An exposed β-strand edge poses a particular chemical problem: its backbone needs hydrogen-bond partners, while the nonpolar side chains around it need cover from water. The target, a sugar aldolase from Enterobacterales, offered such a strand, with aromatic, aliphatic and charged groups nearby. An 86-residue minibinder had to accommodate them all in one arrangement. Every structure and outcome described here is a computed prediction, and none comes from an assay.

Target sequence: MTTLAKEEHALREEMIRIAASFFQRGYATGSAGNLSLLLPDGNILATPTGSCLGNLDPQRLSKVDPQGEWLSGDKPSKEVRFHLALYRNNPCCKAVVHLHSTWSTALSCLEGLDPQNVIRPFYPPMW

Starting binder: GLPINMVIQFNEHGLVIPIHPPEQPKFVNRESVDIKKAVREFLKVVLRDKGIKVSEKQLDKMVDEMSEDVKDIQKDMQKLMKKANQ

Predicted complex (target, then binder):
């Protein structure tokens, strides 16, 4: 295994550890949520389509080039195009975390309000 | 509970927030981004879009709780970024 392959493998391992932690904390559920990382080789490592953040395989993570061409691993998340746009528009960005989280704790602070009707789902424009 | 859909950008210095207007985008976080301030601005937009009014005390509590989660996420992502830069 080359030095670059060892370094990428270590990044893949850390990425799945972090994704599993987010899942265990409830920041994502089911197949919701996705992550991507800009690799030192200029390509992007992303969570695959339909994957569960709590059950990722480092060898199956999607690798794409900056243009979105699928290079290896499982098929990338449908939202990877959105991640690519963020990297292009924000050159300082090296990683993107997309969460579909319920901050229920924040909702419990809304005294005198019906929690069922207080906050409607909001999906900010993501392009 | 109702989901909040949030996209957060990072680099090796932490959370990255676009500065508007971006004539020379300075997304460099040589100084750490004030996470509580960023969360407060995000929540103000979310609440305004939903037409939800809260007291400053309620907003402060929401900001504190959400900020702790964002800080934990940032720590994990910075560790990953530092490994990527080695």
């Amino acid at each position: 295994m080359t030095t670059l392959a060892k370094e990428e493998h270590a990044l893949r391992e850390e990425m799945i550890r972090i994704a599993a932690s987010f899942f265990q904390r409830g920041y994502a559920t089911g197949s919701a949520g996705n992550l991507s990382l800009l690799l030192p080789d200029g390509n992007i490592l992303a969570t695959p389509t339909g994957s569960c953040l709590g059950n990722l395989d480092p060898q199956r993570l999607s690798k794409v080039d900056p243009q979105g061409e699928w290079l290896s691993g499982d098929k990338p998340s449908k939202e990877v195009r959105f991640h690519l746009a963020l990297y292009r528009n924000n050159p300082c960005c090296k990683a993107v975390v997309h969460l579909h989280s319920t901050w229920s704790t924040a909702l419990s602070c809304l005294e005198g309000l019906d929690p069922q009707n207080v906050i409607r789902p909001f999906y900010p424009p993501m392009w | 509970g109702l989901p909040i859909n949030m996209v957060i950008q990072f680099n090796e210095h932490g959370l990255v927030i676009p500065i508007h207007p971006p004539e020379q985008p300075k997304f460099v976080n040589r100084e750490s981004v004030d996470i509580k301030k960023a969360v407060r601005e995000f929540l103000k937009v979310v609440l305004r879009d939903k037409g939800i009014k809260v007291s400053e005390k309620q907003l402060d509590k929401m900001v504190d709780e959400m900020s702790e989660d964002v800080k934990d996420i940032q720590k994990d992502m910075q560790k990953l970024m530092k490994k990527a830069n080695q």

In the starting model, the binder's first strand paired through Ile4, Met6, Ile8 and Phe10 with the target's backbone from Lys94 to Ser101. Its second helix ran past the target's Trp103, Tyr27, Phe22, Ile18 and Leu11. Each trial applied substitutions to the best binder so far, called the reference, and was compared with it.

## Trial 1: Positions 5 and 28

With p.Asn5Asp/p.Val28Ala, computed binding went up, and the variant became the reference. In the binder's first strand, Asp5 kept the hydrogen bond to the target's His98 and the contact with His100 that asparagine had made. A carboxylate is a good acceptor for a histidine NH, which may have suited this spot. Loop position 28 had no lasting target contact in either form.

In the second helix, Met77 reached the target's Leu35 and Leu80 reached its Met15, while Met81 left its Leu37. Neither substitution could be credited alone.

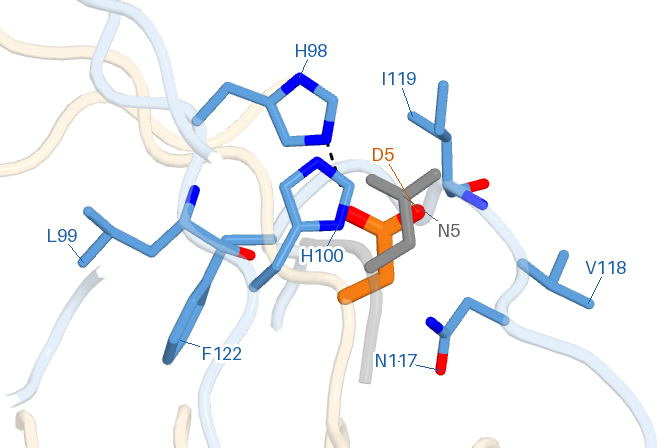
The p.Asn5Asp site with target residues including His98, Leu99 and His100, showing the old side chain in gray, the new one in orange and the target's residues in blue. The close-ups each come from a single predicted structure, whose polar contacts are dashed; a bond that most other predictions lack is treated as absent in the text.

## Trial 2: Positions 10, 41 and 66

The combination p.Phe10Met/p.Glu41Leu/p.Met66Gln was expected to hurt binding and was set aside. Met10 preserved the strand's backbone bonds to the target's Lys94 and Ala95 and still touched Val97, but it replaced a rigid ring with a flexible chain. In the second helix, Gln66 stayed against the target's Trp103 and added a hydrogen bond to it. Position 41, in the first helix, remained outside the interface.

The binder moved somewhat, and its Ile73 reached the target's Val97. Poorer nonpolar cover at position 10 or 66 may have outweighed these gains.

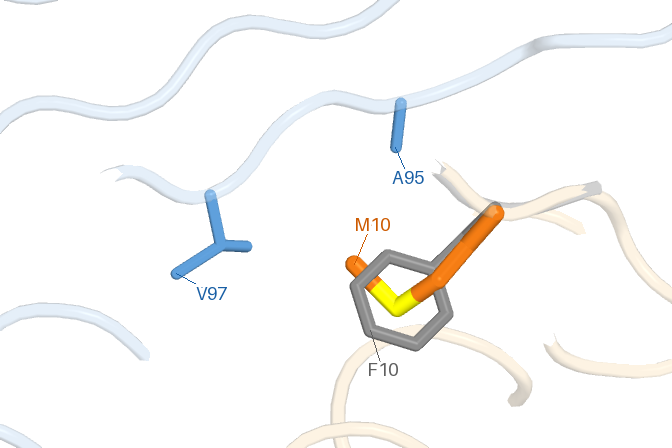
The p.Phe10Met site with the target's Ala95 and Val97.

## Trial 3: Positions 6 and 50

A weaker binder was predicted for p.Met6Phe/p.Lys50Gln, so the reference stayed. Strand residue 6 kept its backbone bond to the target's Leu99, but its side chain now lay against Leu99 instead of Trp103. A stiff ring may have been unable to follow methionine's path to the indole. Position 50, in the first helix, had no persistent target contact either way. As the binder readjusted, its Leu2 exchanged the target's Leu107 for Ala106.

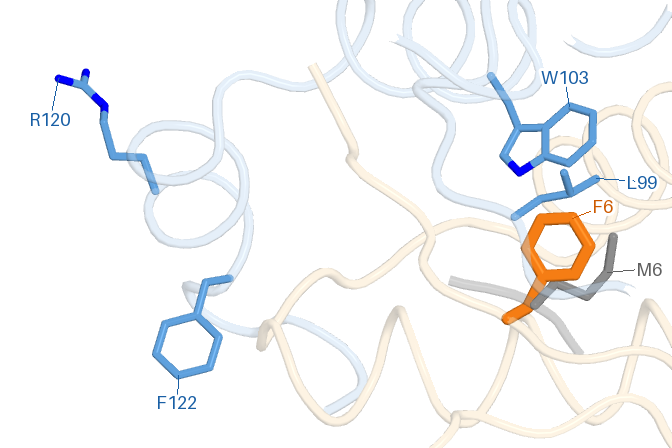
The p.Met6Phe site with the target's Leu99, Trp103, Arg120 and Phe122.

## Trial 4: Positions 5, 23 and 66

Computed binding went down with p.Asp5Leu/p.Glu23Leu/p.Met66Lys, which was dropped. Leu5 touched the target's His98 and His100 but could not supply the hydrogen bond to His98. Lys66 bonded to the backbone of the target's Thr102, at the possible cost of bringing a charge beside Trp103. Loop residue 23 stayed clear of the target.

The binder's Val7 also lost the target's Phe82 as the complex rearranged. The missing histidine bond was one plausible cause among several.

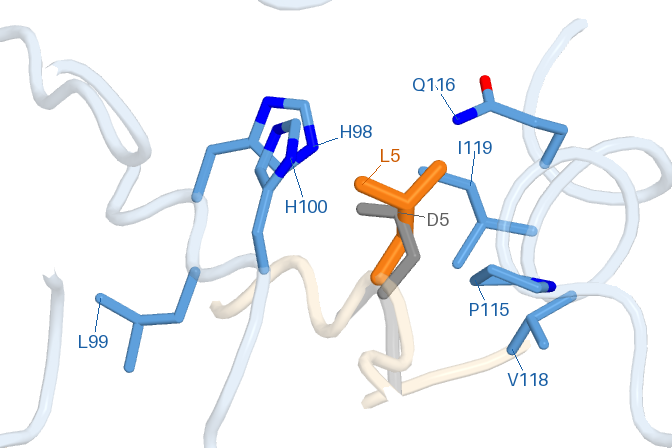
The p.Asp5Leu site with target residues including His98, Leu99 and His100.

## Trial 5: Positions 2, 10 and 15

For p.Leu2Ile/p.Phe10Asp/p.Leu15Met, computed binding fell steeply, and the reference was kept. The binder settled in a different arrangement, where none of these positions held onto the target. Previously, Leu2 had touched the target's Leu107 and Phe10 had paired with its strand, while loop residue 15 had been free.

Aspartate is a poor strand former and costly to bury beside a residue such as the target's Val97. That made position 10 the likeliest cause, although it was not changed alone.

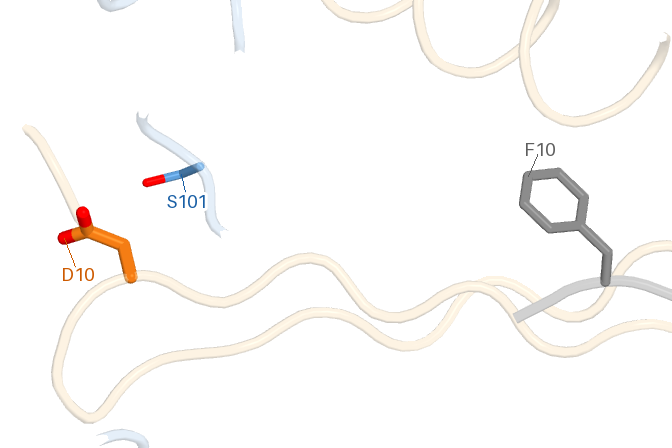
The p.Phe10Asp site with the target's Ser101, the old binder overlaid on the new arrangement.

## Trial 6: Position 30

The single substitution p.Arg30Tyr left computed binding about level, and it was not adopted. Arginine in this binder loop had made no regular target contact, whereas the tyrosine rested against the target's Cys92. However, the binder moved and its Asn11 lost both a hydrogen bond to the backbone of that cysteine and contact with the target's Lys94. The gain and the losses may have cancelled.

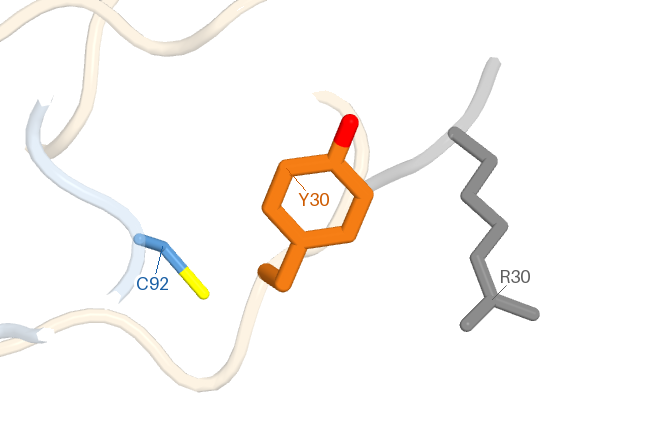
The p.Arg30Tyr site with the target's Cys92, the old binder overlaid on the new arrangement.

## Trial 7: Position 80

On its own, p.Leu80Pro was expected to hurt binding severely, and it was discarded. No reliable placement of the binder emerged. Leu80 had projected from the second helix into a patch formed by the target's Glu14, Met15, Ile18 and Leu37. Proline lacks both leucine's reach and the backbone NH needed within a helix, so it probably disturbed the contact and its supporting structure together.

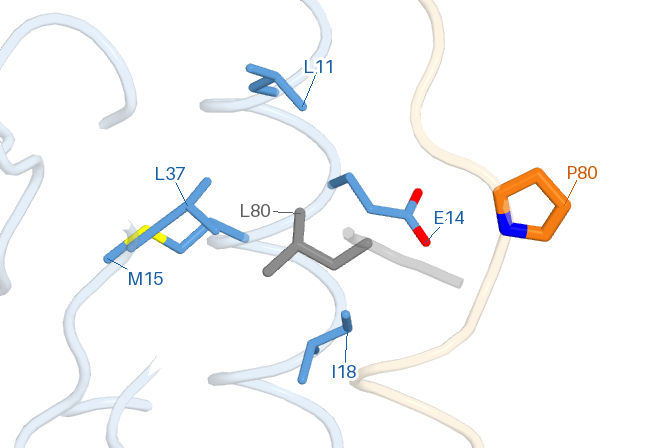
The p.Leu80Pro variant overlaid on the earlier complex, with the target's Leu11, Glu14, Met15, Ile18 and Leu37.

## Trial 8: Positions 24, 76 and 83

The variant p.Gln24Lys/p.Asp76Glu/p.Lys83Leu was expected to be a stronger binder and became the reference. In the second helix, Asp76 had formed a salt bridge with the target's Arg25. The longer Glu76 paired with the target's Arg17 while still touching Ile18 and Phe22. With the binder slightly repositioned, its Asp72 took over Arg25, so both arginines had acidic partners.

Leu83 met the target's Ala10, Leu11 and Glu14, as lysine had, and perhaps suited that partly nonpolar surface better. Loop residue 24 remained off the interface. Charge pairing and nonpolar burial were both reasonable explanations, and this trial did not separate them.

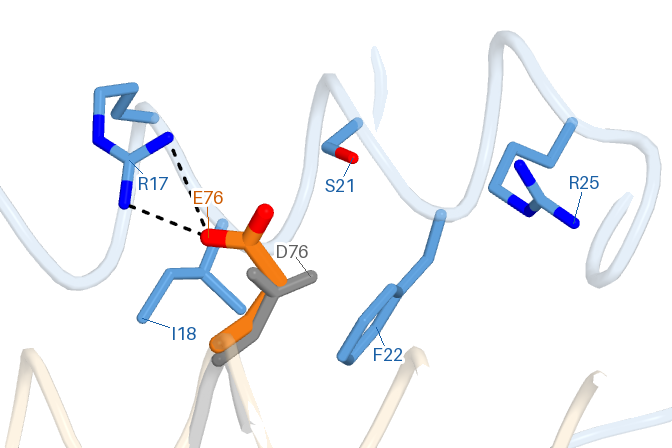
The p.Asp76Glu site with the target's Arg17, Ile18, Ser21, Phe22 and Arg25.

## Trial 9: Positions 1, 10 and 12

A much weaker binder was expected from p.Gly1Val/p.Phe10Tyr/p.Glu12Arg, which was not kept. The binder took up a different position, with all three residues disengaged. Gly1 had only grazed the target's Thr102, and loop residue Glu12 its Cys92 and Lys94. Phe10 had been more firmly involved, pairing with the target's strand and covering Ala95 and Val97.

A tyrosine hydroxyl might have fitted poorly on that nonpolar surface. Alternatively, Arg12 might have been repelled by the target's Lys94.

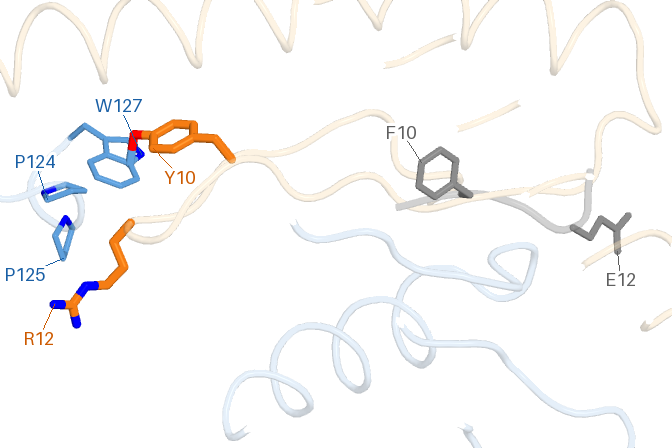
The p.Phe10Tyr/p.Glu12Arg sites with the target's Pro124, Pro125 and Trp127, the old binder overlaid on the new arrangement.

## Trial 10: Positions 2, 7 and 10

Under p.Leu2Met/p.Val7Ile/p.Phe10Trp, computed binding went down sharply, leaving the reference in place. Met2 touched the target's Gly112 and Leu113, replacing leucine's light contacts around Thr102 and Leu107. Strand residue Ile7 retained the target's His98 and a backbone bond to Phe122, but lost Phe82. Trp10 kept phenylalanine's backbone bonds and neighbors.

These modest contact changes did not explain so large a decline. Crowding by the larger strand side chains was one possibility.

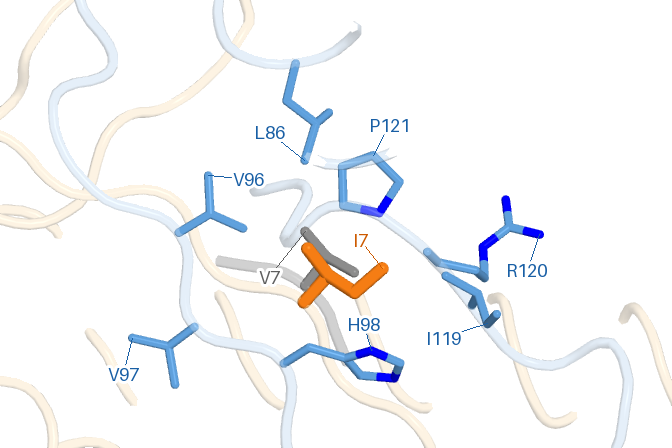
The p.Val7Ile site with target residues including Leu86, Val96, Val97 and His98.

## Trial 11: Positions 7 and 8

The strand substitutions p.Val7Ser/p.Ile8Phe were expected to weaken binding and were left behind. Ser7 hydrogen-bonded to the target's His98 but gave up valine's nonpolar contacts with Phe82 and His98 and its backbone bond to Phe122. Phe8 maintained pairing with the target's Val97 and also reached Trp103. The binder moved, and its Asp5 lost contact with the target's His100. Removing two β-branched residues, which favor strand geometry, may have cost more than the new contacts returned.

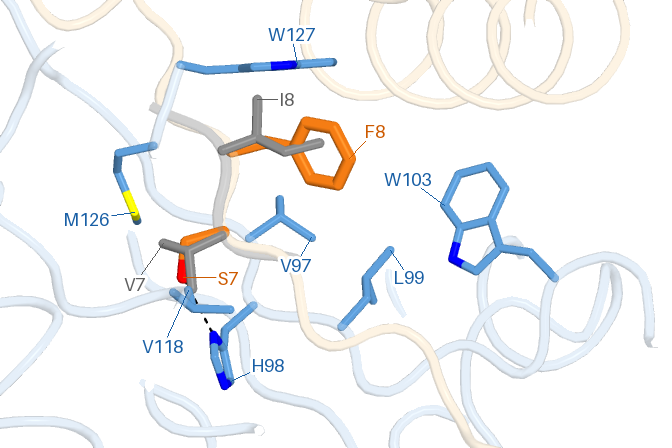
The p.Val7Ser/p.Ile8Phe sites with target residues including Val97, His98, Leu99 and Trp103.

## Trial 12: Positions 11 and 39

Together, p.Asn11Leu/p.Val39Ile were expected to hurt binding greatly, and neither was retained. Asn11, just beyond the first strand, had brushed the target's Cys92 and Lys94. Val39, in the first helix, had rested against its Phe122. Both contacts vanished as the binder adopted another orientation. Asparagine often supports turns, so leucine may have disturbed the loop, but the contacts alone did not establish a cause.

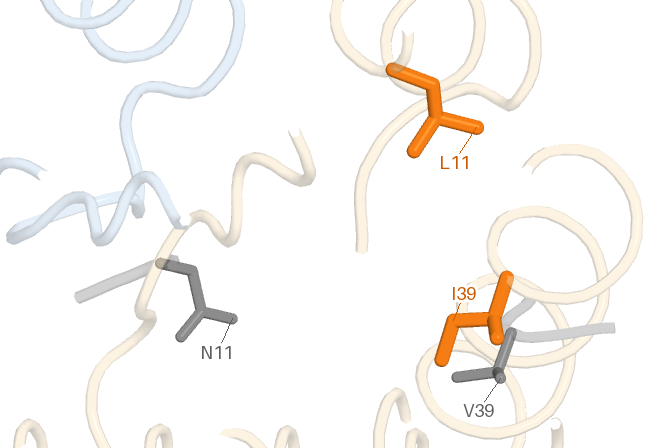
The p.Asn11Leu/p.Val39Ile sites, the old binder overlaid on the new arrangement, with no target residue near enough to draw.

## Trial 13: Positions 4, 7 and 73

Computed binding dropped heavily for p.Ile4Asn/p.Val7Ile/p.Ile73His, and the reference stood. The complex was too uncertain for new contacts to be assigned. Before the change, Ile4 had paired with the target's Ser101 and covered Trp103, Val7 had touched its Phe82 and His98, and Ile73 had met its Phe22 and Tyr27. Placing polar groups against aromatic surfaces in both the strand and the second helix could have loosened both, though Ile7 might also have contributed.

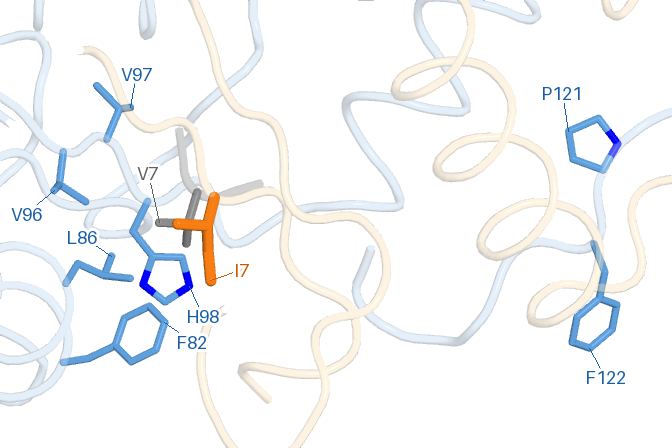
The p.Val7Ile site with target residues including Phe82, Leu86, His98 and Phe122.

## Trial 14: Position 50

With p.Lys50Ala alone, the design was expected to be a weaker binder and was passed over. In this reference, Lys50 of the first helix lay against the target's Val118. Alanine lost that contact and only skimmed Phe122, although the repositioned binder brought its Phe27 to the target's Asn89. Lysine's long hydrocarbon stem may have provided useful cover, and its helix-stabilizing interactions could also have mattered.

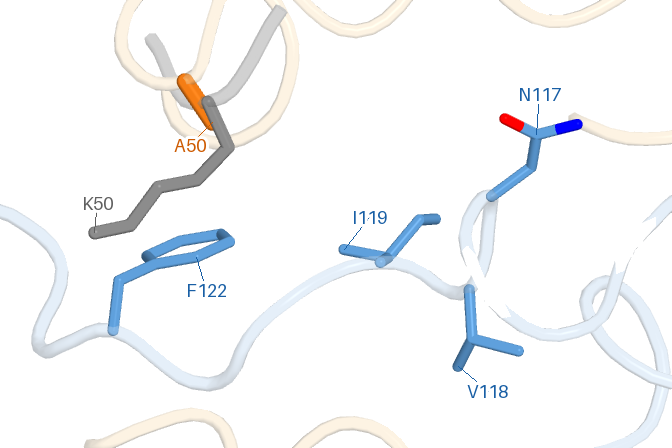
The p.Lys50Ala site with the target's Asn117, Val118, Ile119 and Phe122.

## Trial 15: Position 66

Introducing p.Met66Trp lowered computed binding, so methionine stayed. Both side chains touched the target's Trp103. With tryptophan, the binder's Leu43 also reached Trp103 and its Lys61 reached the target's Cys109, but its Met6 lost Trp103 and its Asp5 lost the target's His100. The bulky ring may have crowded the strand. Together with the glutamine and lysine variants, this suggested a preference for a flexible, nonpolar side chain here.

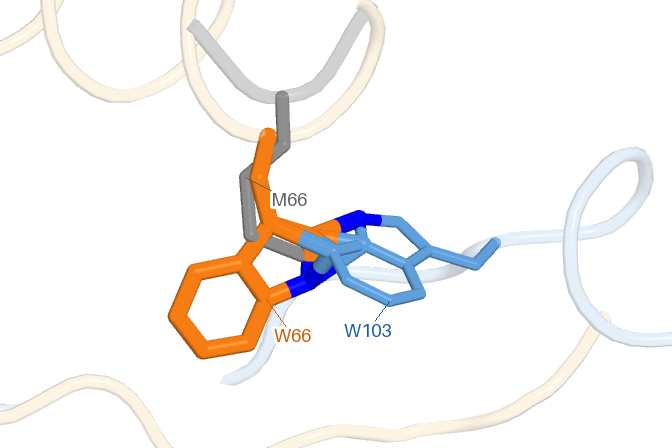
The p.Met66Trp site with the target's Trp103.

## Trial 16: Position 30

On the current reference, p.Arg30Tyr was expected to help binding greatly, and it was adopted. Arginine had not engaged the target, and tyrosine only lightly met its Asn90 and Cys92. More changed elsewhere as the binder moved: its Glu12 met the target's Lys94, its His20 met Leu86, and its Pro22 met Phe82. Binder Asp5 lost a hydrogen bond to the target's His100.

The benefit therefore seemed indirect, perhaps arising from better seating of the neighboring loops and second strand. The same substitution had been neutral in trial 6, so its value apparently depended on the background introduced in trial 8, although variation between predictions could not be excluded.

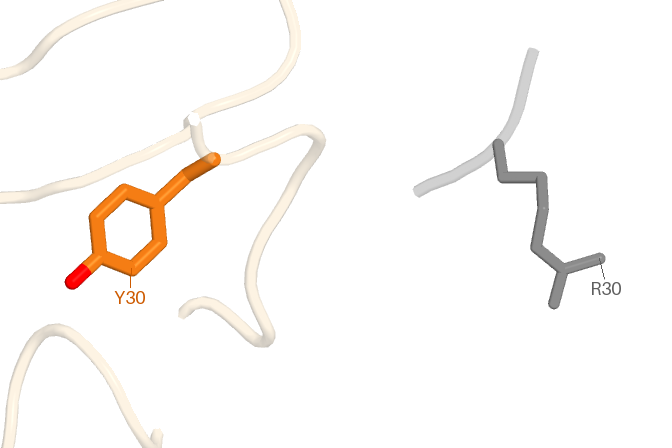
The p.Arg30Tyr site, the old binder overlaid on the new arrangement, with no target residue near enough to draw.

## The resulting design

The best design came from trial 16 and carried p.Asn5Asp/p.Gln24Lys/p.Val28Ala/p.Arg30Tyr/p.Asp76Glu/p.Lys83Leu. It was expected to be a much stronger binder than the starting design, and its interface was modelled with confidence.

Final binder: GLPIDMVIQFNEHGLVIPIHPPEKPKFANYESVDIKKAVREFLKVVLRDKGIKVSEKQLDKMVDEMSEDVKDIQKEMQKLMKLANQ

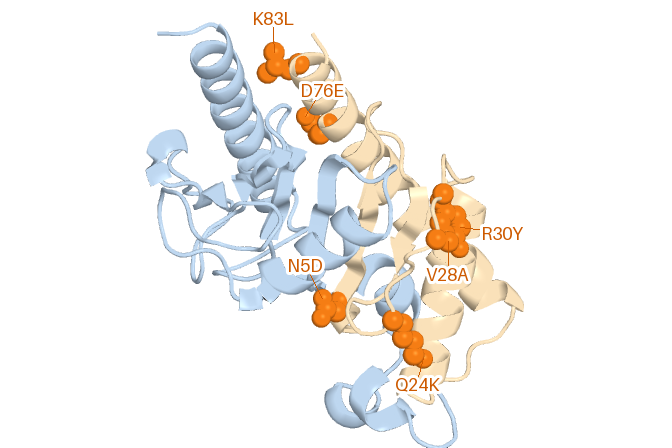
The whole final complex, with the target in pale blue, the binder in pale orange and side chains that differ from the start as orange spheres.

## What this target wants

The predictions favored a binder strand paired with the target from Lys94 to Ser101. Along it, Ile4 and Met6 covered the target's Trp103, Asp5 hydrogen-bonded to its His98, compact Val7 met its Phe82, Ile8 paired with its Val97, and Phe10 covered its Ala95 and Val97. Every variant replacing binder residue 7 or 10 had lower computed binding, though always alongside other substitutions.

In the second helix, the models favored flexible Met66 beside the target's Trp103, nonpolar Ile73 against its Phe22 and Tyr27, and leucines at 80 and 83 near its Ile18 and Leu11. Acidic residues at binder positions 72 and 76 complemented the target's Arg17 and Arg25. Outside these main contacts, the binder benefited from a long side chain at 50 and, in the final background, tyrosine at 30.

The clearest predicted liabilities in the binder were proline at 80, tryptophan at 66 and alanine at 50, each tested alone. Combined trials also argued against polar replacements at nonpolar contacts and larger side chains in the paired strand, even when they added a new contact.